# Side-chain changes in a minibinder against 7,8-dihydroneopterin aldolase

The target is 7,8-dihydroneopterin aldolase from Gammaproteobacteria.

Target sequence: MDIVYIKALQVETVIGIYDWEREIRQRVVLDLDMGTDIRQAALTEDIESTLNYKSVSDRLVEFVSASEFLLVETMAEEIATLVMQEFSVPWLRLKVGKPDAIATAEDVGVVIERGEPF

Starting binder sequence: GPLSPEALRIYERAARAALYAAYDELMRTGLSEEDIEEIMLELLGAVRAIAEGDLGVRVDLSDPRAQEIADRFLPRVKQLRAEAIREAARQ

Folding the sequences together gives this model.
Amino acid sequence: MDIVYIKALQVETVIGIYDWEREIRQRVVLDLDMGTDIRQAALTEDIESTLNYKSVSDRLVEFVSASEFLLVETMAEEIATLVMQEFSVPWLRLKVGKPDAIATAEDVGVVIERGEPF
Amino acid sequence: GPLSPEALRIYERAARAALYAAYDELMRTGLSEEDIEEIMLELLGAVRAIAEGDLGVRVDLSDPRAQEIADRFLPRVKQLRAEAIREAARQ
């Protein structure tokens, strides 16, 4: 299984359970590994046979920036479902971070893995 | 006066971190979650007023422990505004 990846995609959104968090936009940071087979695209130089990280990135920016999730866990599940269904990704690992949430921490968040490695 | 778009972006990121730090301090006071949420909305209002240039904004709270936190928070946020202007000018 090969991986196409997006590292440190920043999106400003409304996230959190506190009333005051509902009134601000804050950045979330996404790291996404997507299982694929790059051999077909490499052999044919056919962009339609490859996973398009730009299209995935643009779609995630659109989806997350328009969202108002209460929990990073819910955001992570929704992102995973969206990517797997809309881009036909059979396996992914996703990190959703809130780097501003804990003043003494560089980052806090969740990592999930969904689907089957191949 | 208003901040440039770049200065505002820098200021807002720093101010969000300051809001979370103030929240952590308030949680250690023993105040109820409801009271802390109301205080946080007042601090957010001050962050927005300071962004717009109201450097005389005040936050008057009834609990002296919360007032002590707000009294340290406001000067820090005013300093963050000035730092954001300087940082934006380096771009």

All structures and effects on binding described here are computed predictions, not measurements.

1. After the change L19->S in its first helix, how well is the binder predicted to bind? Probably less well than before. L19 rests against the target's W20, and with serine there the model cannot place the binder reliably. A small polar side chain is presumably a poor substitute for leucine beside an indole ring. The starting sequence remains the working design.

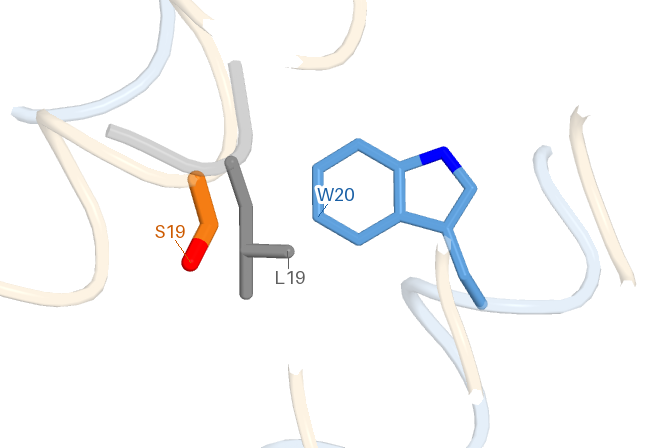
L19->S is shown beside target W20, with the old side chain in gray, the new one in orange and the target in blue. Here and below, any dashes link polar atoms that lie close in one sampled model; the text goes by what most predictions agree on, which may be fewer bonds.

2. How does a candidate with A17->R, in the first helix, compare with the working design? It is predicted to outperform it. Alanine only grazes the target's D100. Arginine lies against that loop residue, forms a salt bridge with it and hydrogen bonds to the backbone of target P99, A103 and A105. Its reach and positive charge seem to suit the loop, although binder R16 gives up its packing against target R25. The change is carried forward.

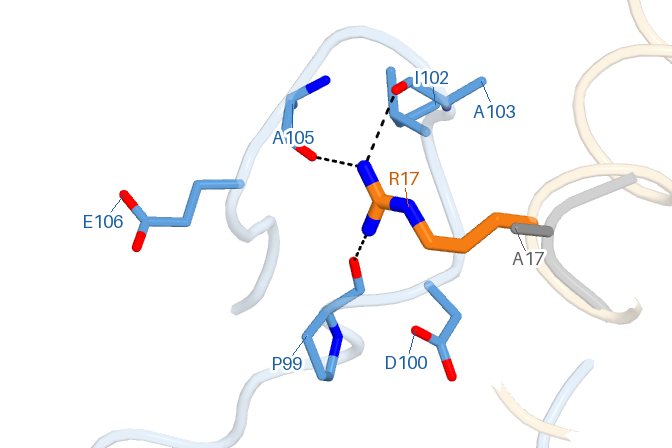
A17->R is shown with target P99, D100, A103 and A105.

3. What is the verdict on E37->R, in the binder's second helix? Unfavorable: weaker binding is predicted. E37 touches the target's Y18 and hydrogen bonds to the backbone of its D19, while sitting near that aspartate's negative charge. Reversing the charge might look helpful, but the arginine candidate has no dependable bound structure, so its contacts cannot supply a reason. E37 stays.

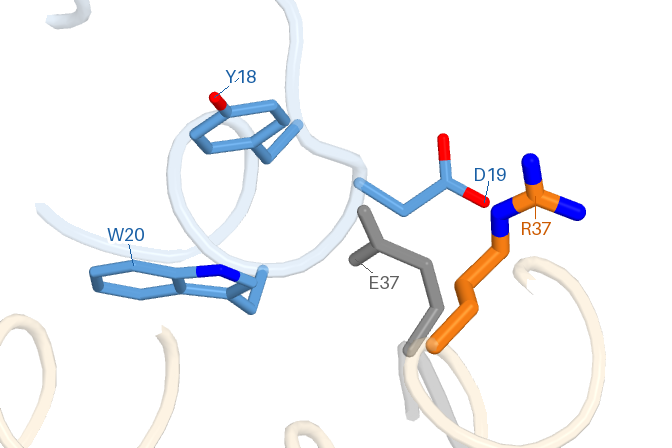
E37->R appears next to target Y18, D19 and W20.

4. What is Y20->V, in the first helix, likely to do to binding? It is expected to diminish it. Binder Y20 touches target W20, E21, Q26, D100 and A101, and hydrogen bonds to E21, Q26 and K98. With valine, the binder's placement becomes uncertain. A short, beta-branched side chain probably cannot span this site, and it is also less suited to a helix. Y20 is retained.

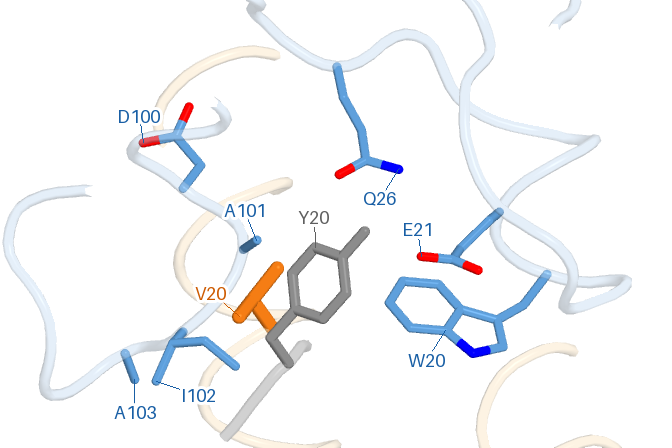
Y20->V is shown among target W20, E21, Q26, D100 and A101.

5. After R17->K, how well is the binder expected to bind? Probably about as well as before. Lysine still lies against the target's D100, though arginine's salt bridge and hydrogen bonds to the loop backbone are absent. This suggests that a positive charge near D100 matters more than those particular bonds. With nothing gained, the working design keeps R17.

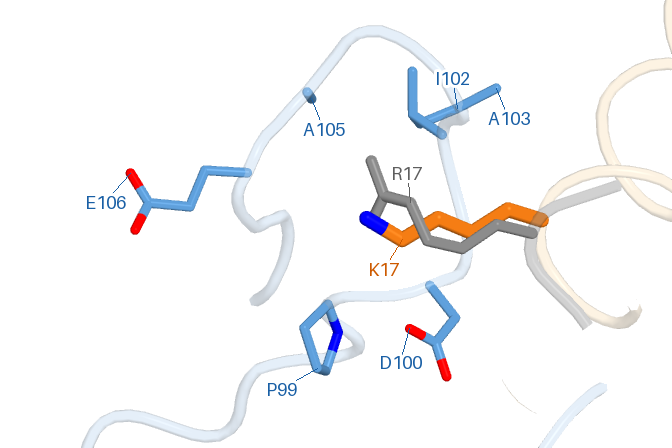
R17->K faces target P99, D100, A103 and A105.

6. How does a candidate with E37->L measure up to the working design? It is predicted to fall short. Leucine removes the like charge near target D19, but its side chain cannot make glutamate's hydrogen bond to that residue's backbone, and no trustworthy bound arrangement emerges. The position may prefer a polar group that can accept a hydrogen bond. The change is dropped.

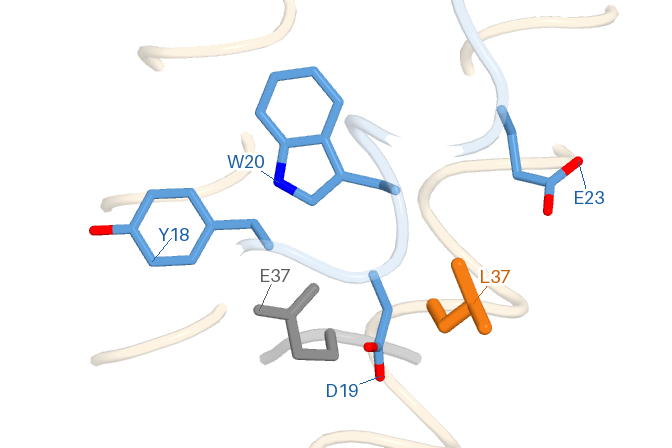
E37->L is shown with target Y18, D19, W20 and E23.

7. What is the verdict on M40->W, in the second helix? Strongly unfavorable: much weaker binding is predicted. Binder M40 nestles against the target's W20, whereas the tryptophan candidate cannot be positioned with confidence. A rigid double ring may be too bulky for a space that accommodates flexible methionine. M40 stays.

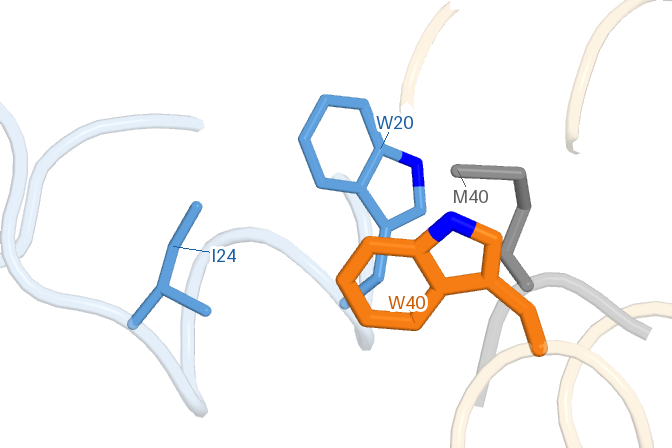
M40->W appears beside target W20 and I24.

8. What is the binder change L19->I likely to do to binding? It is predicted to weaken it. Both side chains touch the target's W20, so the contacts alone do not explain the difference. Taken with the serine result, it hints that leucine's shape or its preference for helices matters as well as its nonpolar character. L19 is kept.

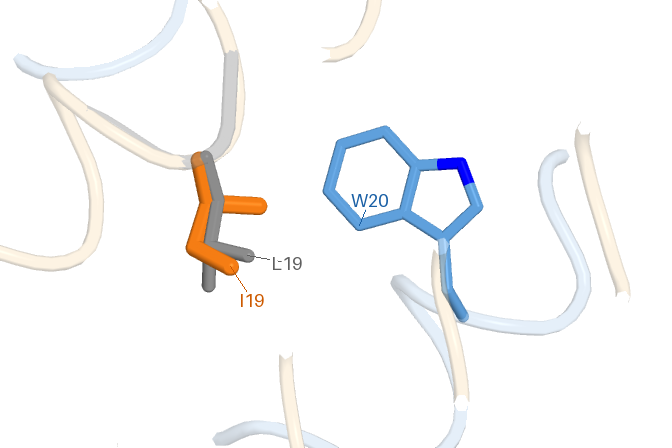
L19->I is shown next to target W20.

9. After R16->Y in the first helix, how well is the binder predicted to bind? Probably far better than before. In the working design, R16 lies against target I24 and Q26, hydrogen bonds to the backbone of R25 and forms a salt bridge with D100. Tyrosine keeps only the packing against I24 and Q26, and binder Y23 loses touch with target W20. These losses do not account for the gain, though an aromatic ring may cover this patch better than a flexible, charged chain. Y16 joins the working design.

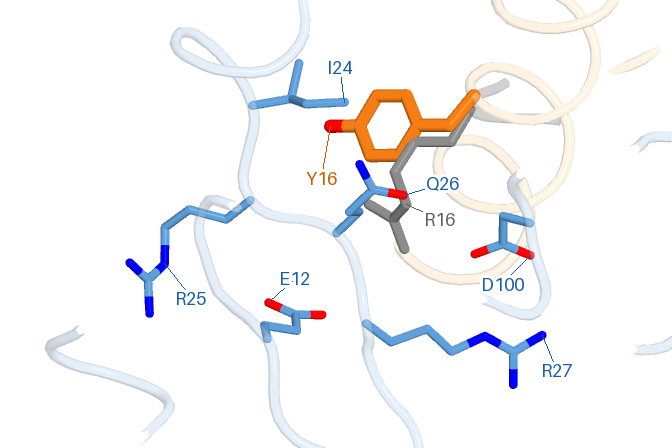
R16->Y is shown with target I24, R25, Q26 and D100.

10. How does a candidate with Y20->L compare with the working design? It is expected to roughly match it. Leucine stays in contact with target W20, Q26 and D100, but loses E21, A101 and all of tyrosine's hydrogen bonds. The binder also shifts: its R13 leaves target Q10 and R27 for a salt bridge with target E12, and its Y16 reaches target R25. These new contacts may offset the losses, so the tie does not show that the hydrogen bonds are unimportant. Y20 remains.

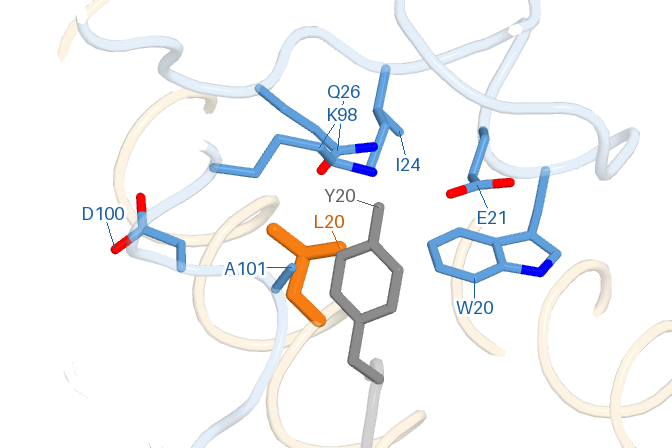
Y20->L sits among target W20, E21, Q26, K98 and D100.

11. What is the verdict on the binder change R17->M? Unfavorable: binding is expected to weaken. Methionine touches target D100 and A103, as arginine does, but makes neither the salt bridge nor the backbone hydrogen bonds. Packing is also lost between binder Y16 and target Q26, binder Y20 and target D100, and binder E37 and target D19. Since lysine is tolerated, the missing charge is a plausible cause. R17 stays.

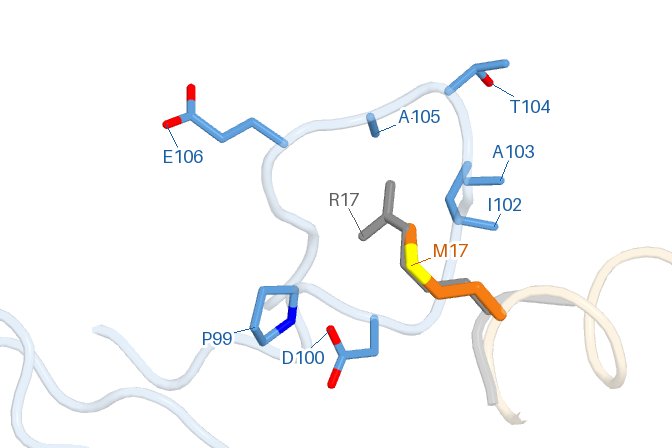
R17->M is shown beside target P99, D100, A103 and A105.

12. What is E37->Q in the binder likely to do to binding? Very little, according to the prediction. Glutamine keeps the contact with target Y18 and the hydrogen bond to the backbone of target D19, while shedding the like charge and the packing against D19. Binder R17 also loses its bond to target A105. Unlike arginine and leucine, glutamine resembles glutamate in shape and can accept a hydrogen bond, which may be why it is tolerated. The working design keeps E37.

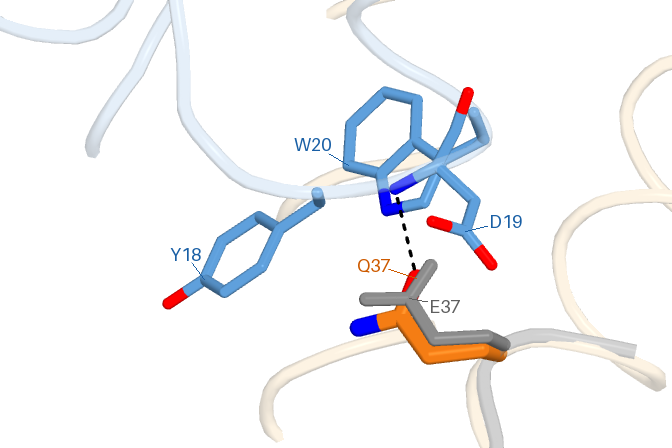
E37->Q appears with target Y18, D19 and W20.

13. After R17->Y, how well is the binder expected to bind? Probably far less well than before. Tyrosine lies against target P99, D100 and A103 and hydrogen bonds to D100 and the P99 backbone, but the salt bridge and the bonds to A103 and A105 disappear. Binder Y23 gains a hydrogen bond to target Y18, while binder Y16 and E37 lose their packing against target Q26 and D19, respectively. A bulky neutral ring appears to be a poor replacement for a flexible positive side chain at this loop. R17 is retained.

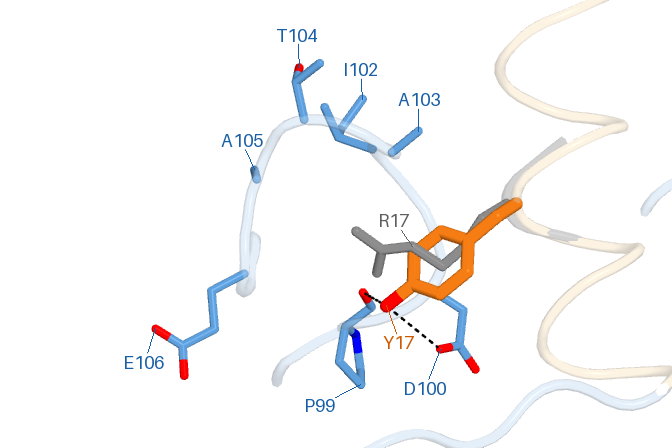
R17->Y is shown with target P99, D100, A103 and A105.

14. How does a candidate with R13->P, in the first helix, fare against the working design? It is predicted to come out ahead. Binder R13 hydrogen bonds to target Q10 but also lies against target R27, bringing positive charges together. Proline only brushes target R27 and D100. Relief of that repulsion may explain the gain, even though the binder's E12 now sits near the target's own E12. An effect of proline on the helix backbone is also possible. P13 is carried forward.

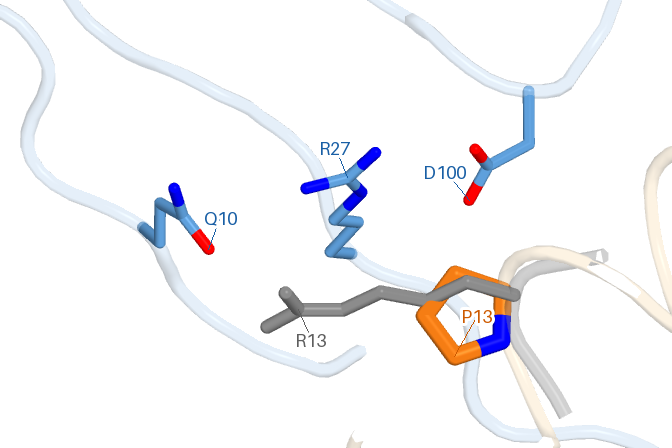
R13->P appears near target Q10, R27 and D100.

15. What is the verdict on Y20->M in the binder? Strongly unfavorable: predicted binding is much weaker. Methionine touches target W20, Q26 and D100 without any of tyrosine's hydrogen bonds, and the binder shifts. Its Y16 trades target Q26 for R25 and its R17 loses the bond to target P99, while its Y23 and E33 gain contacts with target W20 and Y18, respectively. Leucine touches the same residues as methionine and holds level in an earlier working design, so the contacts at this position do not explain the size of the drop. Y20 stays.

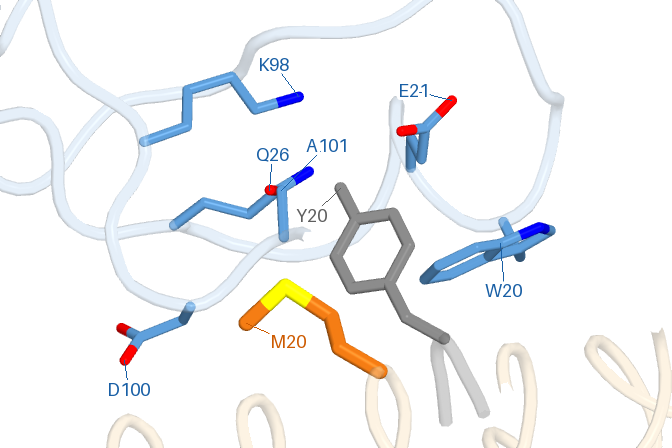
Y20->M is shown among target W20, E21, Q26, K98 and D100.

16. What is Y23->Q, in the first helix, likely to do to binding? It is expected to enhance it. In the working design, Y23 touches only the target's Y18. Glutamine keeps that contact, reaches target W20 and hydrogen bonds to it, plausibly through the indole NH. Binder M27 also settles against Y18, while binder E37 loses its packing against target Y18 and D19 and its backbone hydrogen bond. The new hold on the target's aromatic residues seems to outweigh those losses. Q23 enters the working design.

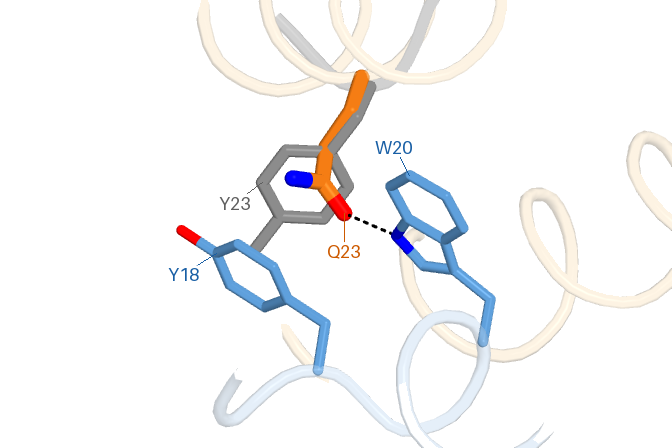
Y23->Q is shown beside target Y18 and W20.

17. After R17->L, how well is the binder predicted to bind? Probably less well than before. Leucine lies along target D100, A101, I102 and A103, but forms no salt bridge or hydrogen bonds. Elsewhere, binder L44 gains contact with target E23, binder Y16 loses target Q26, and the E12 residues of the two chains move apart. As with methionine and tyrosine, packing against the loop apparently cannot replace a positive charge. R17 is kept.

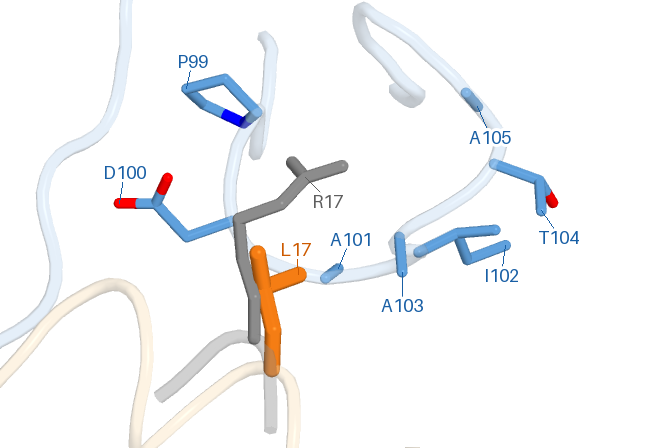
R17->L faces target D100, A101, I102 and A103.

18. How does a candidate with L44->V, in the second helix, compare with the working design? It is predicted to bind about equally well. Leucine touches target I24, and valine touches both I24 and W20. Binder P13 also comes up against target R27, and binder E37 regains its hydrogen bond to the backbone of target D19. Either aliphatic side chain seems adequate for this nonpolar patch, and L44 stays.

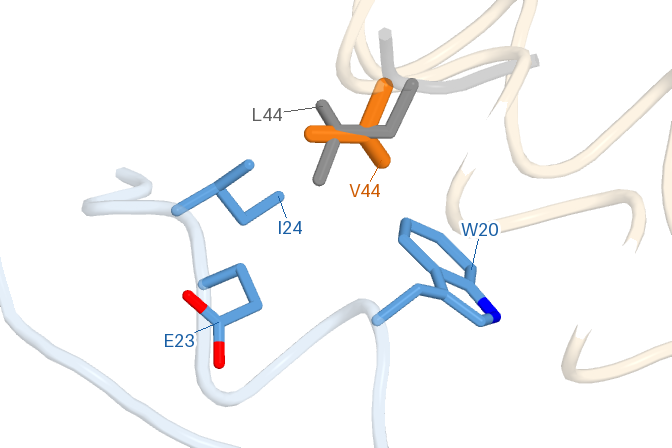
L44->V is shown with target W20, E23 and I24.

The best design overall carries R13->P, R16->Y, A17->R and Y23->Q, and is predicted to bind far better than the starting sequence, with a confidently modelled interface.

Final binder sequence: GPLSPEALRIYEPAAYRALYAAQDELMRTGLSEEDIEEIMLELLGAVRAIAEGDLGVRVDLSDPRAQEIADRFLPRVKQLRAEAIREAARQ

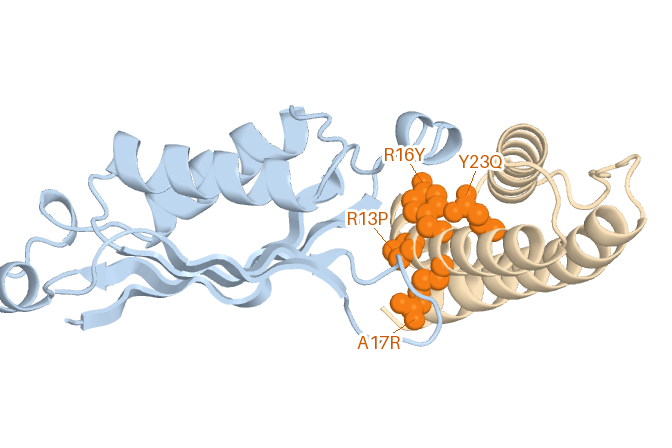
The whole final complex is shown with the target in pale blue, the binder in pale orange and the side chains that differ from the start as orange spheres.

The predictions favor a binder whose first helix carries most of the interface. They favor tyrosine at position 16, against target I24 and Q26, and a positive side chain, arginine or lysine, at 17 beside target D100. At 20, tyrosine links target W20, E21 and Q26 with the region around D100, and of the replacements tried only leucine keeps pace. Around the target's W20, they favor leucine at binder position 19, glutamine at 23 and methionine at 40, with leucine or valine at 44 next to target I24. Binder M27, L41 and R48 also touch the target, but no candidate tests them. Position 13 does better with proline than with arginine near target R27, and position 37 accepts glutamate or glutamine, at least while it bonds to the backbone of target D19.

The same predictions advise against an uncharged residue at binder position 17, valine or methionine at 20, serine or isoleucine at 19, arginine or leucine at 37, and the bulk of tryptophan at 40.